Binding a helix and loop surface on a Mor domain protein

This site asks a binder to handle several kinds of chemistry at once: nonpolar side chains on helices, a scattering of positive charges, and a short loop with exposed backbone. The target is a Mor transcription activator domain-containing protein from Ruminococcus, and the binder is a helical miniprotein of 71 residues. Every structure and change in binding described here is predicted, not measured.

Target sequence: MTEQDKKYIEALEENAKILFADSDFYDVIETIGAEYAYKLAKCFSGGYIYIPKLETIQRAQRDKDIFYEVQQGRSYKNIAKKYGLSTRSVQGIVKKTLENLADRRKTEV

Starting binder sequence: DEEEEEELSPEDKKNVEKFTELMVDFYEKGKEAVENGEPLSPIFKEMKEVFKEKGLSKRRFKQAKSQLKEL

Computed backbone of the complex, before any changes:
Amino acid sequence: MTEQDKKYIEALEENAKILFADSDFYDVIETIGAEYAYKLAKCFSGGYIYIPKLETIQRAQRDKDIFYEVQQGRSYKNIAKKYGLSTRSVQGIVKKTLENLADRRKTEV
Amino acid sequence: DEEEEEELSPEDKKNVEKFTELMVDFYEKGKEAVENGEPLSPIFKEMKEVFKEKGLSKRRFKQAKSQLKEL
């Protein structure tokens, strides 16, 4: 982070309401703070981004937790019961996670 | 805090990582076999022997086989 960036972040923090009172970006500043809001503006300057549904993010975490429990040796039946899924769904989640890990290992080279 | 330590123990993480690496290795072998039009049964035989060598149960082998079954 540059000294110039620090100055812009301070100006944003001090002037957020004046600059963005009629904008959703004010709500972004209030939610994540001026520093991270500035980083968003720097990255996407004048653009639009789609904010995904929270359920999409929560499912990703669930799938990671399921994979971890399977690799610890927990049974598919118990995991399926815990997460309210079928054993076939658990197997599919584990397979997809394993595929992703293998693909990432190949692309590192 | 007790919940975090059980899920994030350095020892448990290392064991999961080792097992995951083993599964990735066999997944890659299985994927290569499918790409070559070869059967998966030799790979499952090899996996069974490796699990036996490492002291892993028949239940763990069946579970691991199911991870690769739909290649």

Binder helix 2 lies across target Phe67, Gln71 and the stretch from Leu98 to Arg105, while helix 4 meets the target's Gly73 to Ser75 loop, Tyr76 and Val94. Each mutant is made from, and compared with, the current lead, initially the starting binder.

F19T/E28D shortens two helix 2 residues: Phe19, which rests on target Gln71, and Glu28, which touches target Ala102 and forms a salt bridge with Arg105. The modeling suggests that the pair greatly loosens binding. No reliable pose emerges, so lost aromatic packing and a shortened acid are only possible causes.

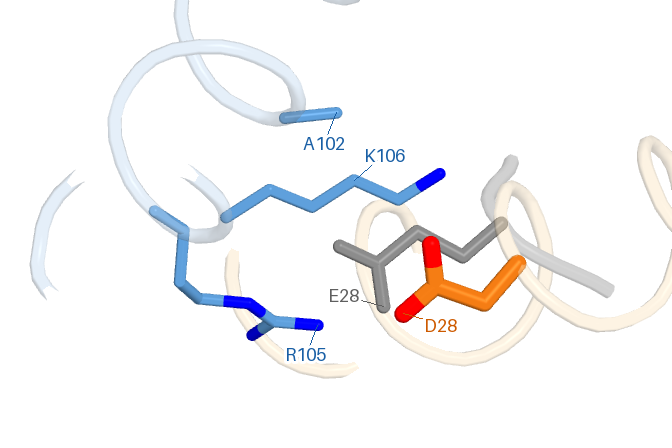
E28D, laid onto the earlier design's pose, with the old side chain gray, the new one orange, and target Ala102, Arg105 and Lys106 blue. Only one of the repeated predictions is pictured each time, with dashes for its possible hydrogen bonds; the text goes by what most predictions agree on, which may be fewer bonds.

Q63D alters helix 4, where Gln63 hydrogen bonds to the backbone of target Arg74 and leans on Tyr76. If it were made, binding would probably be compromised. The mutant's placement is uncertain, but aspartate is shorter and its carboxylate cannot donate a hydrogen bond, so it plausibly loses hold of the loop.

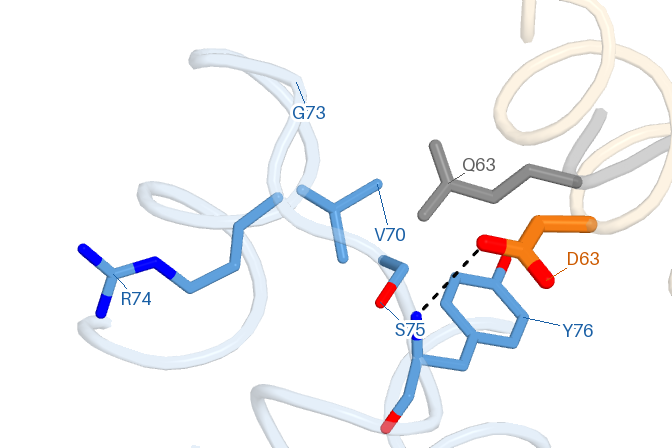
Q63D beside target Gly73, Arg74, Ser75 and Tyr76.

V16P/K52E changes Val16 in helix 2, which touches target Tyr68, Gln71 and Gln72, and Lys52 in helix 3, which has no lasting target contact. This variant's predicted grip is tighter than before, and it becomes the current lead. Pro16 retains target Gln71 and Gln72, Glu52 stays unengaged, and binder Glu4 and Leu8 now reach the target loop. Proline may shape the backbone favorably, though the two mutations are not separated here.

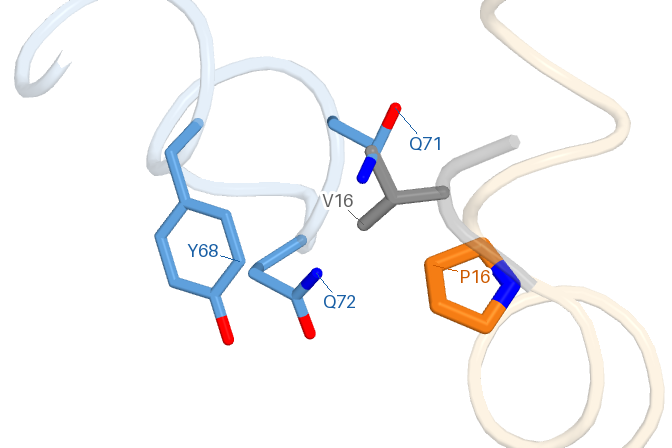
V16P beside target Tyr68, Gln71 and Gln72.

E28I/R60W replaces Glu28, the partner of target Arg105, and Arg60 in helix 4, which hydrogen bonds to the backbone of target Val70 and Gln71 and touches Gly73. As a variant of the current lead, it is predicted to be a much weaker binder. Ile28 touches target Ala102 and Trp60 covers target Gln71 and Gly73, but packing apparently cannot repay the lost salt bridge and hydrogen bonds.

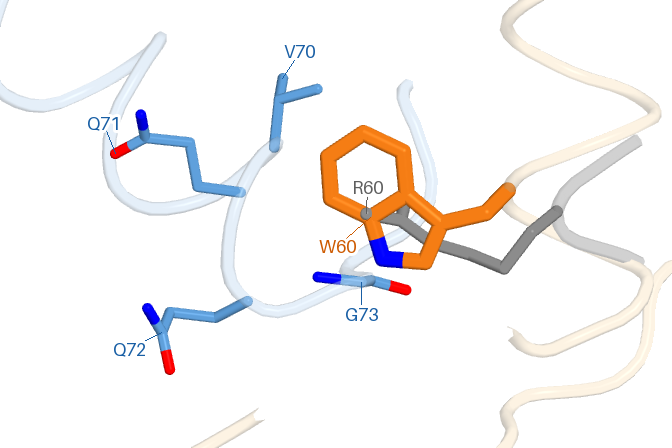
R60W beside target Val70, Gln71, Gln72 and Gly73.

P16V/E17P moves the proline one step along helix 2. Pro16 sits against target Gln71 and Gln72, while Glu17 only grazes that Gln71. When the pair is introduced, the predicted complex is far weaker, with no dependable pose. Proline lacks a backbone amide hydrogen and may disrupt the helix at 17, while any benefit at 16 is forfeited.

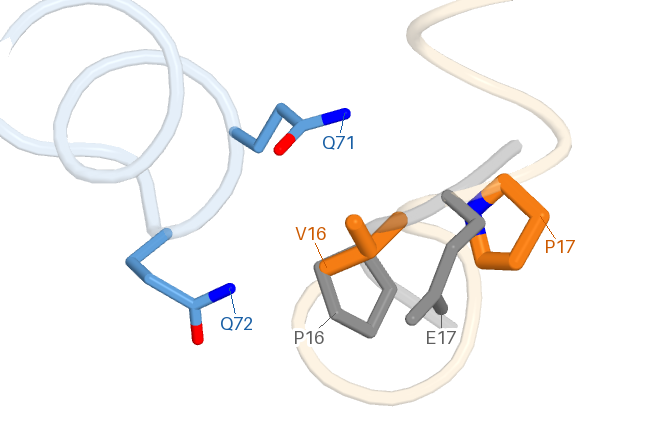
P16V/E17P beside target Gln71 and Gln72.

Q67I changes a helix 4 glutamine that hydrogen bonds to target Tyr76 and the Gln91 backbone and touches Val94. The modeled complex suggests that it tightens binding, and it is carried forward. Ile67 nestles among target Tyr76, Gln91, Val94 and Lys95. The ring, the valine and the carbon stems of the polar residues likely form a patch where burying a nonpolar group is worth more than hydrogen bonds that water could also supply.

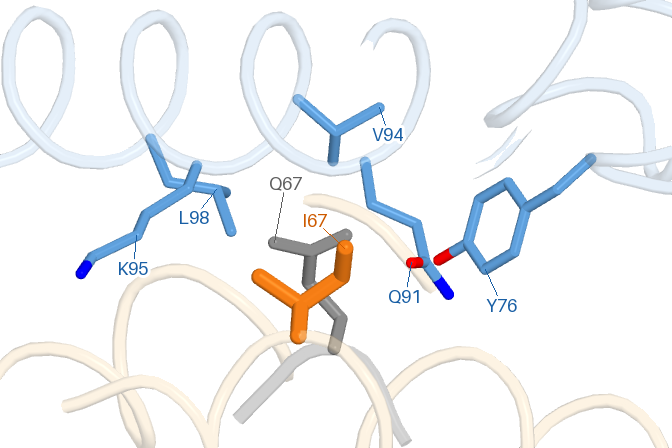
Q67I among target Tyr76, Gln91, Val94 and Lys95.

E5I/T20I alters Glu5, unengaged in the binder's N-terminal loop, and Thr20 in helix 2, which touches target Phe67 and hydrogen bonds to Gln71. If these mutations were made, binding would probably suffer. Ile5 finds no steady partner, and Ile20 keeps both neighbors without the hydrogen bond, suggesting that the threonine hydroxyl is useful.

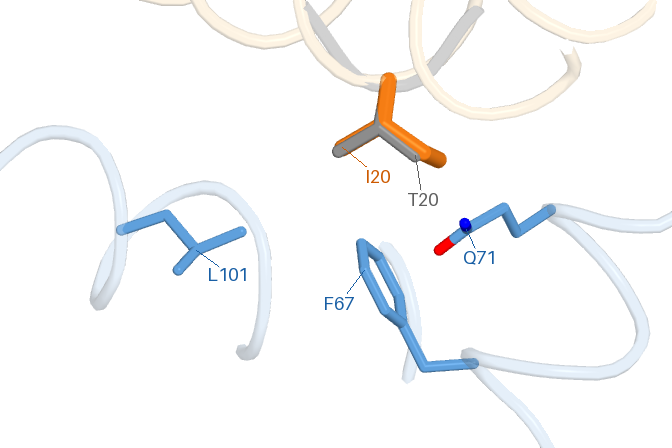
T20I beside target Phe67, Gln71 and Leu101.

L8Y/E70D changes Leu8, a loop residue against target Gly73, and Glu70 in helix 4, which pairs with target Arg88 and bonds through its backbone to target Lys95. The predicted grip is about as tight as before, and the current lead stays. Tyr8 spreads over target Gly73, Arg74 and Ser75, while Asp70 hardly reaches the former partners, so gains and losses may cancel.

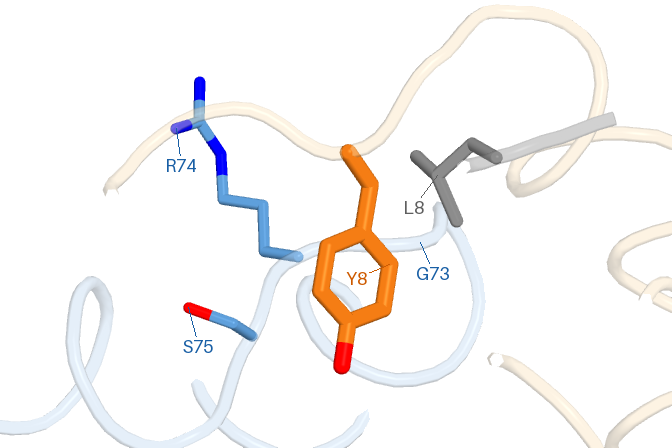
L8Y beside target Gly73, Arg74 and Ser75, with the old binder laid onto the new pose.

P16T replaces the proline lying against target Gln71 and Gln72. This variant is predicted to be a much weaker binder than the current lead. Thr16 touches target Gln71 and hydrogen bonds to its backbone, but lets go of Gln72. Since this mutation stands alone, proline itself appears to matter, perhaps because its ring sets a local shape that threonine does not.

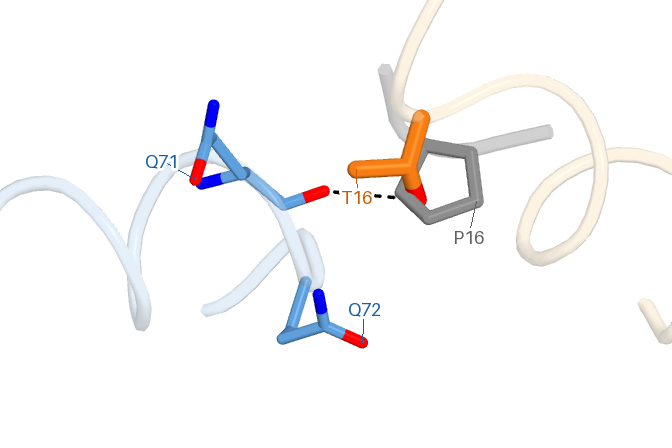
P16T beside target Gln71 and Gln72.

E2Q/R60F changes Glu2, a loop residue skimming target Asn78, and Arg60, which bonds to the backbone of target Val70 and Gln71. When both are introduced, the computed complex is far weaker. Gln2 brushes target Lys77, and Phe60 lies on target Gln71 and Gly73. A likely cost is that a phenyl ring offers no hydrogen bond donor to backbone carbonyls.

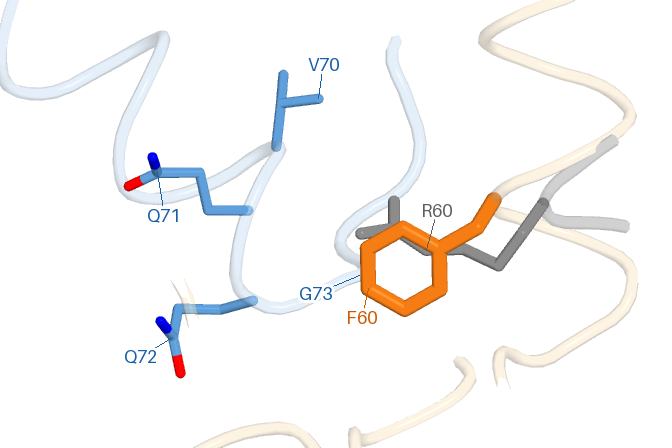
R60F beside target Val70, Gln71, Gln72 and Gly73.

E17L replaces the helix 2 glutamate that just reaches target Gln71. The modeled complex suggests that it loosens binding. Leu17 settles against that glutamine, while binder Glu4 leaves target Ser75 and binder Tyr27 trades target Ala102 for Lys95. These contacts give no clear explanation, though covering a polar amide with leucine may offer little.

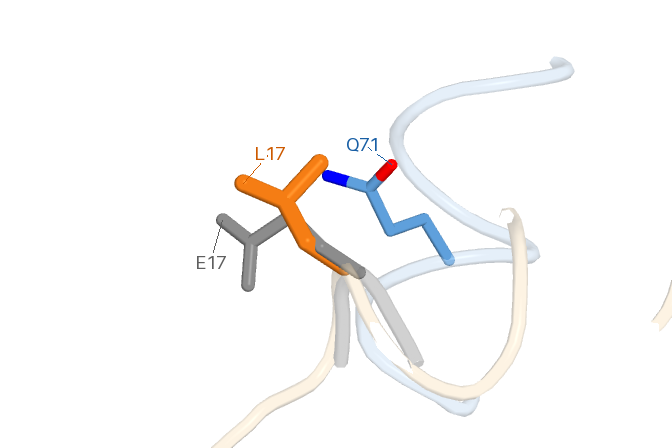
E17L beside target Gln71.

S66A/I67V trims two helix 4 neighbors: Ser66, at the fringe of target Tyr76 and Gln91, and Ile67, in the patch around target Val94. If both were made, binding would probably be improved, and this mutant becomes the current lead. The contacts are unchanged and do not explain the gain. Alanine's preference for helices or a neater fit by valine could contribute.

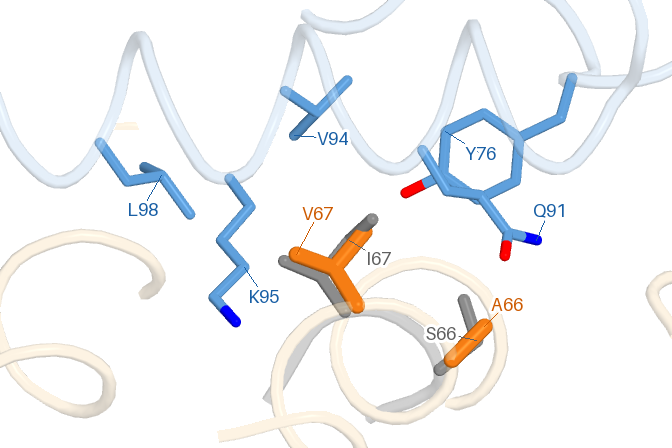
S66A/I67V among target Tyr76, Gln91, Val94 and Lys95.

E28L/L68E changes Glu28, which meets target Ala102 and Arg105, and Leu68 in helix 4, which grazes target Leu98. This variant's predicted grip is looser than before. Leu28 keeps only target Ala102, and Glu68 remains peripheral. The missing salt bridge is a plausible cause, and new contacts from binder Glu6 to the target loop apparently do not compensate.

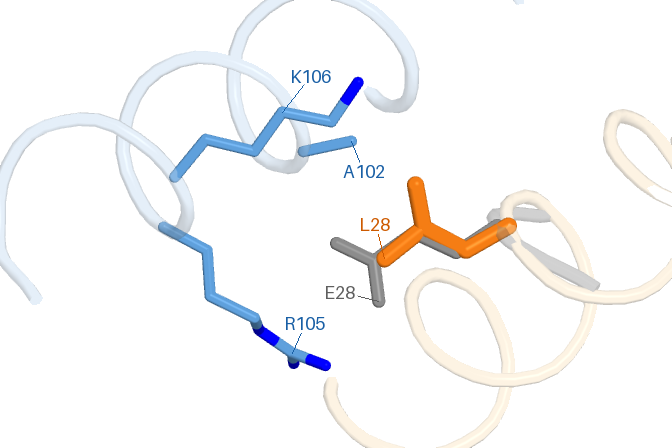
E28L beside target Ala102, Arg105 and Lys106.

D25R/R60Y replaces Asp25 in helix 2, another salt bridge partner of target Arg105, and Arg60, the donor to the target's Val70 and Gln71 backbone. The variant is expected to be a much weaker binder. Arg25 scarcely meets target Arg105, now a like charge, while Tyr60 bonds to the backbone of target Gln71 and Gly73. Charge reversal may hurt, and a hydroxyl may be a poor substitute for arginine's charged group.

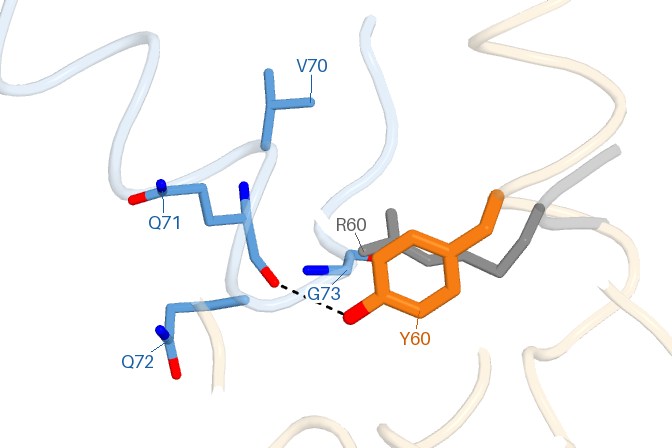
R60Y beside target Val70, Gln71, Gln72 and Gly73.

L8N/R59E alters two partners of target Gly73: Leu8 rests on it, and Arg59 in helix 4 hydrogen bonds to its backbone. When the pair is introduced, the modeled complex is far weaker. Asn8 touches the glycine and bonds to its backbone, but Glu59 makes no lasting contact. An acid probably cannot serve a carbonyl as arginine does, although Asn8 may share the blame.

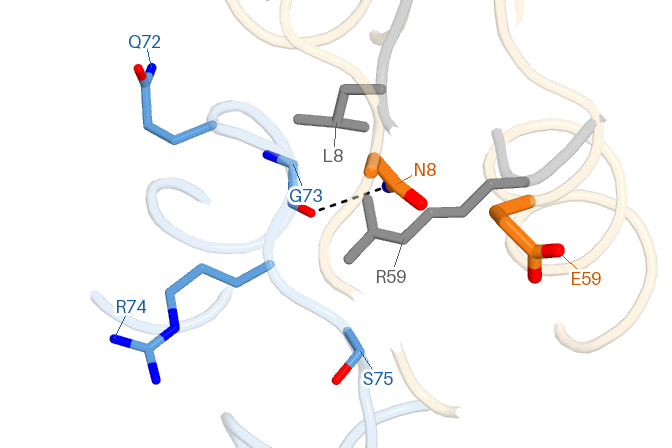
L8N/R59E beside target Gln72, Gly73, Arg74 and Ser75.

E4D shortens a loop glutamate that has no persistent target contact in the current lead. The modeled complex suggests that binding is essentially unchanged, and the mutation is not kept. Asp4 hydrogen bonds to target Ser75 and Asn78, but exposed bonds from a presumably mobile tail may gain little over bonds to water.

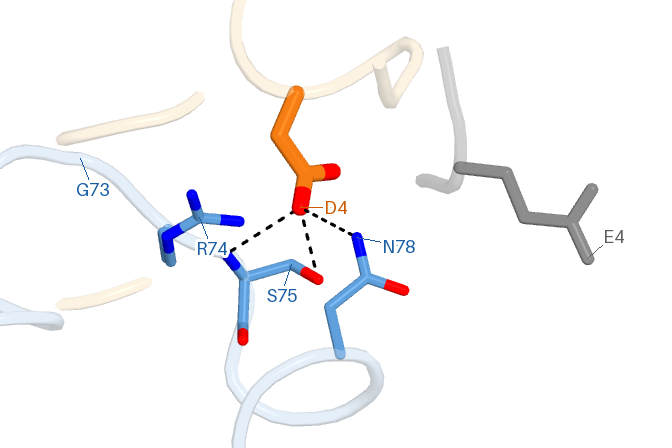
E4D beside target Ser75 and Asn78, with the old binder laid onto the new pose.

E28A/V67Q changes Glu28, paired with target Arg105, and Val67, seated among target Tyr76, Gln91, Val94 and Lys95. If both were made, binding would probably be severely compromised. Ala28 hardly reaches target Ala102, while Gln67 hydrogen bonds to target Tyr76 and touches Val94 and Leu98. Removing a salt bridge and returning an amide to the nonpolar patch may both be costly.

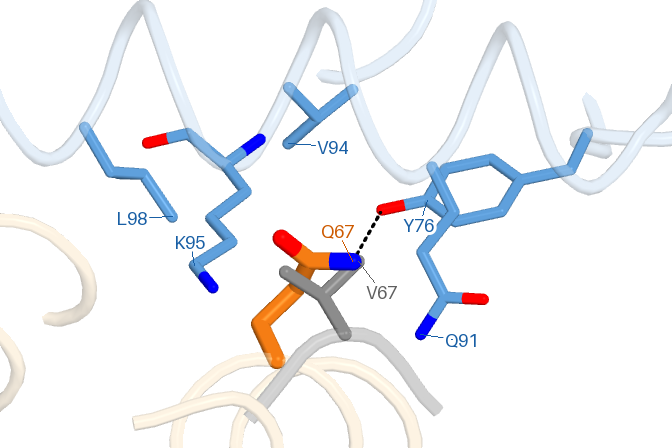
V67Q among target Tyr76, Gln91, Val94, Lys95 and Leu98.

E28D/V67Y shortens the same acid facing target Ala102 and Arg105 and enlarges the valine in the patch around target Val94. This variant is predicted to be a much weaker binder. Asp28 keeps the salt bridge but loses target Ala102, and Tyr67 touches target Tyr76, Gln91 and Val94 but loses Lys95. Tyrosine may be too bulky, aspartate too short, or both.

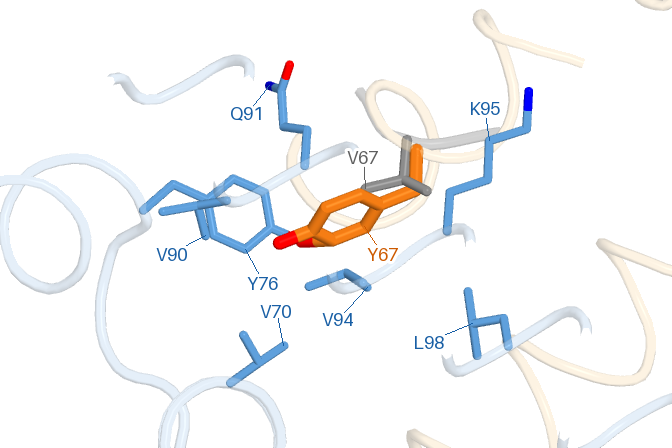
V67Y among target Tyr76, Gln91, Val94 and Lys95.

The best design overall is V16P/K52E/S66A/Q67V, which has a confidently modeled interface and is predicted to bind far better than the start.

Final binder sequence: DEEEEEELSPEDKKNPEKFTELMVDFYEKGKEAVENGEPLSPIFKEMKEVFEEKGLSKRRFKQAKAVLKEL

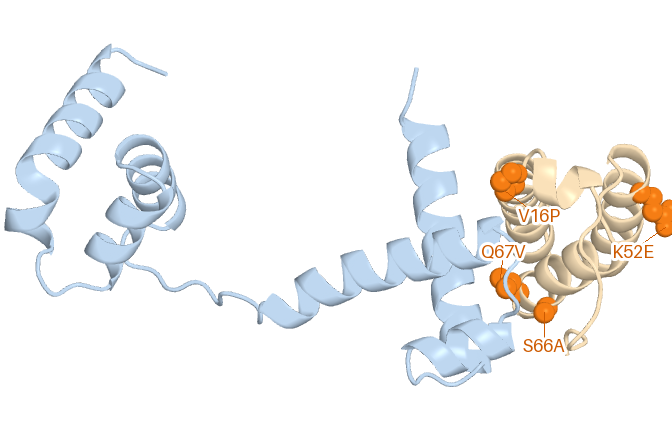
The final complex, with the target pale blue, the binder pale orange, and side chains that differ from the start as orange spheres.

On binder helix 4, the predictions favor a compact, branched nonpolar residue at 67 for the patch formed by target Tyr76, Gln91, Val94 and Lys95: isoleucine or, better still, valine alongside Ala66. They also favor long hydrogen bond donors, Arg59, Arg60 and Gln63, facing the target backbone from Val70 to Arg74.

On helix 2, they favor Pro16 against target Gln71 and Gln72, a hydroxyl at 20 for target Gln71, and the acids Asp25 and Glu28 beside target Arg105. Binder Met23, Val24 and Tyr27 supply packing around target Leu98 and Ala102, though no mutant tests them.

The predictions disfavor acids at binder positions 59 and 63, aromatic rings at 60, glutamine or tyrosine at 67, threonine at 16, leucine or proline at 17, and replacing Asp25 or Glu28. The evidence at 20, 25, 28, 59 and 60, and against Pro17 and Tyr67, comes only from paired mutations and is less certain. Overall, the favored binder puts nonpolar side chains where the target offers carbon and keeps polar partners where it offers backbone or charge.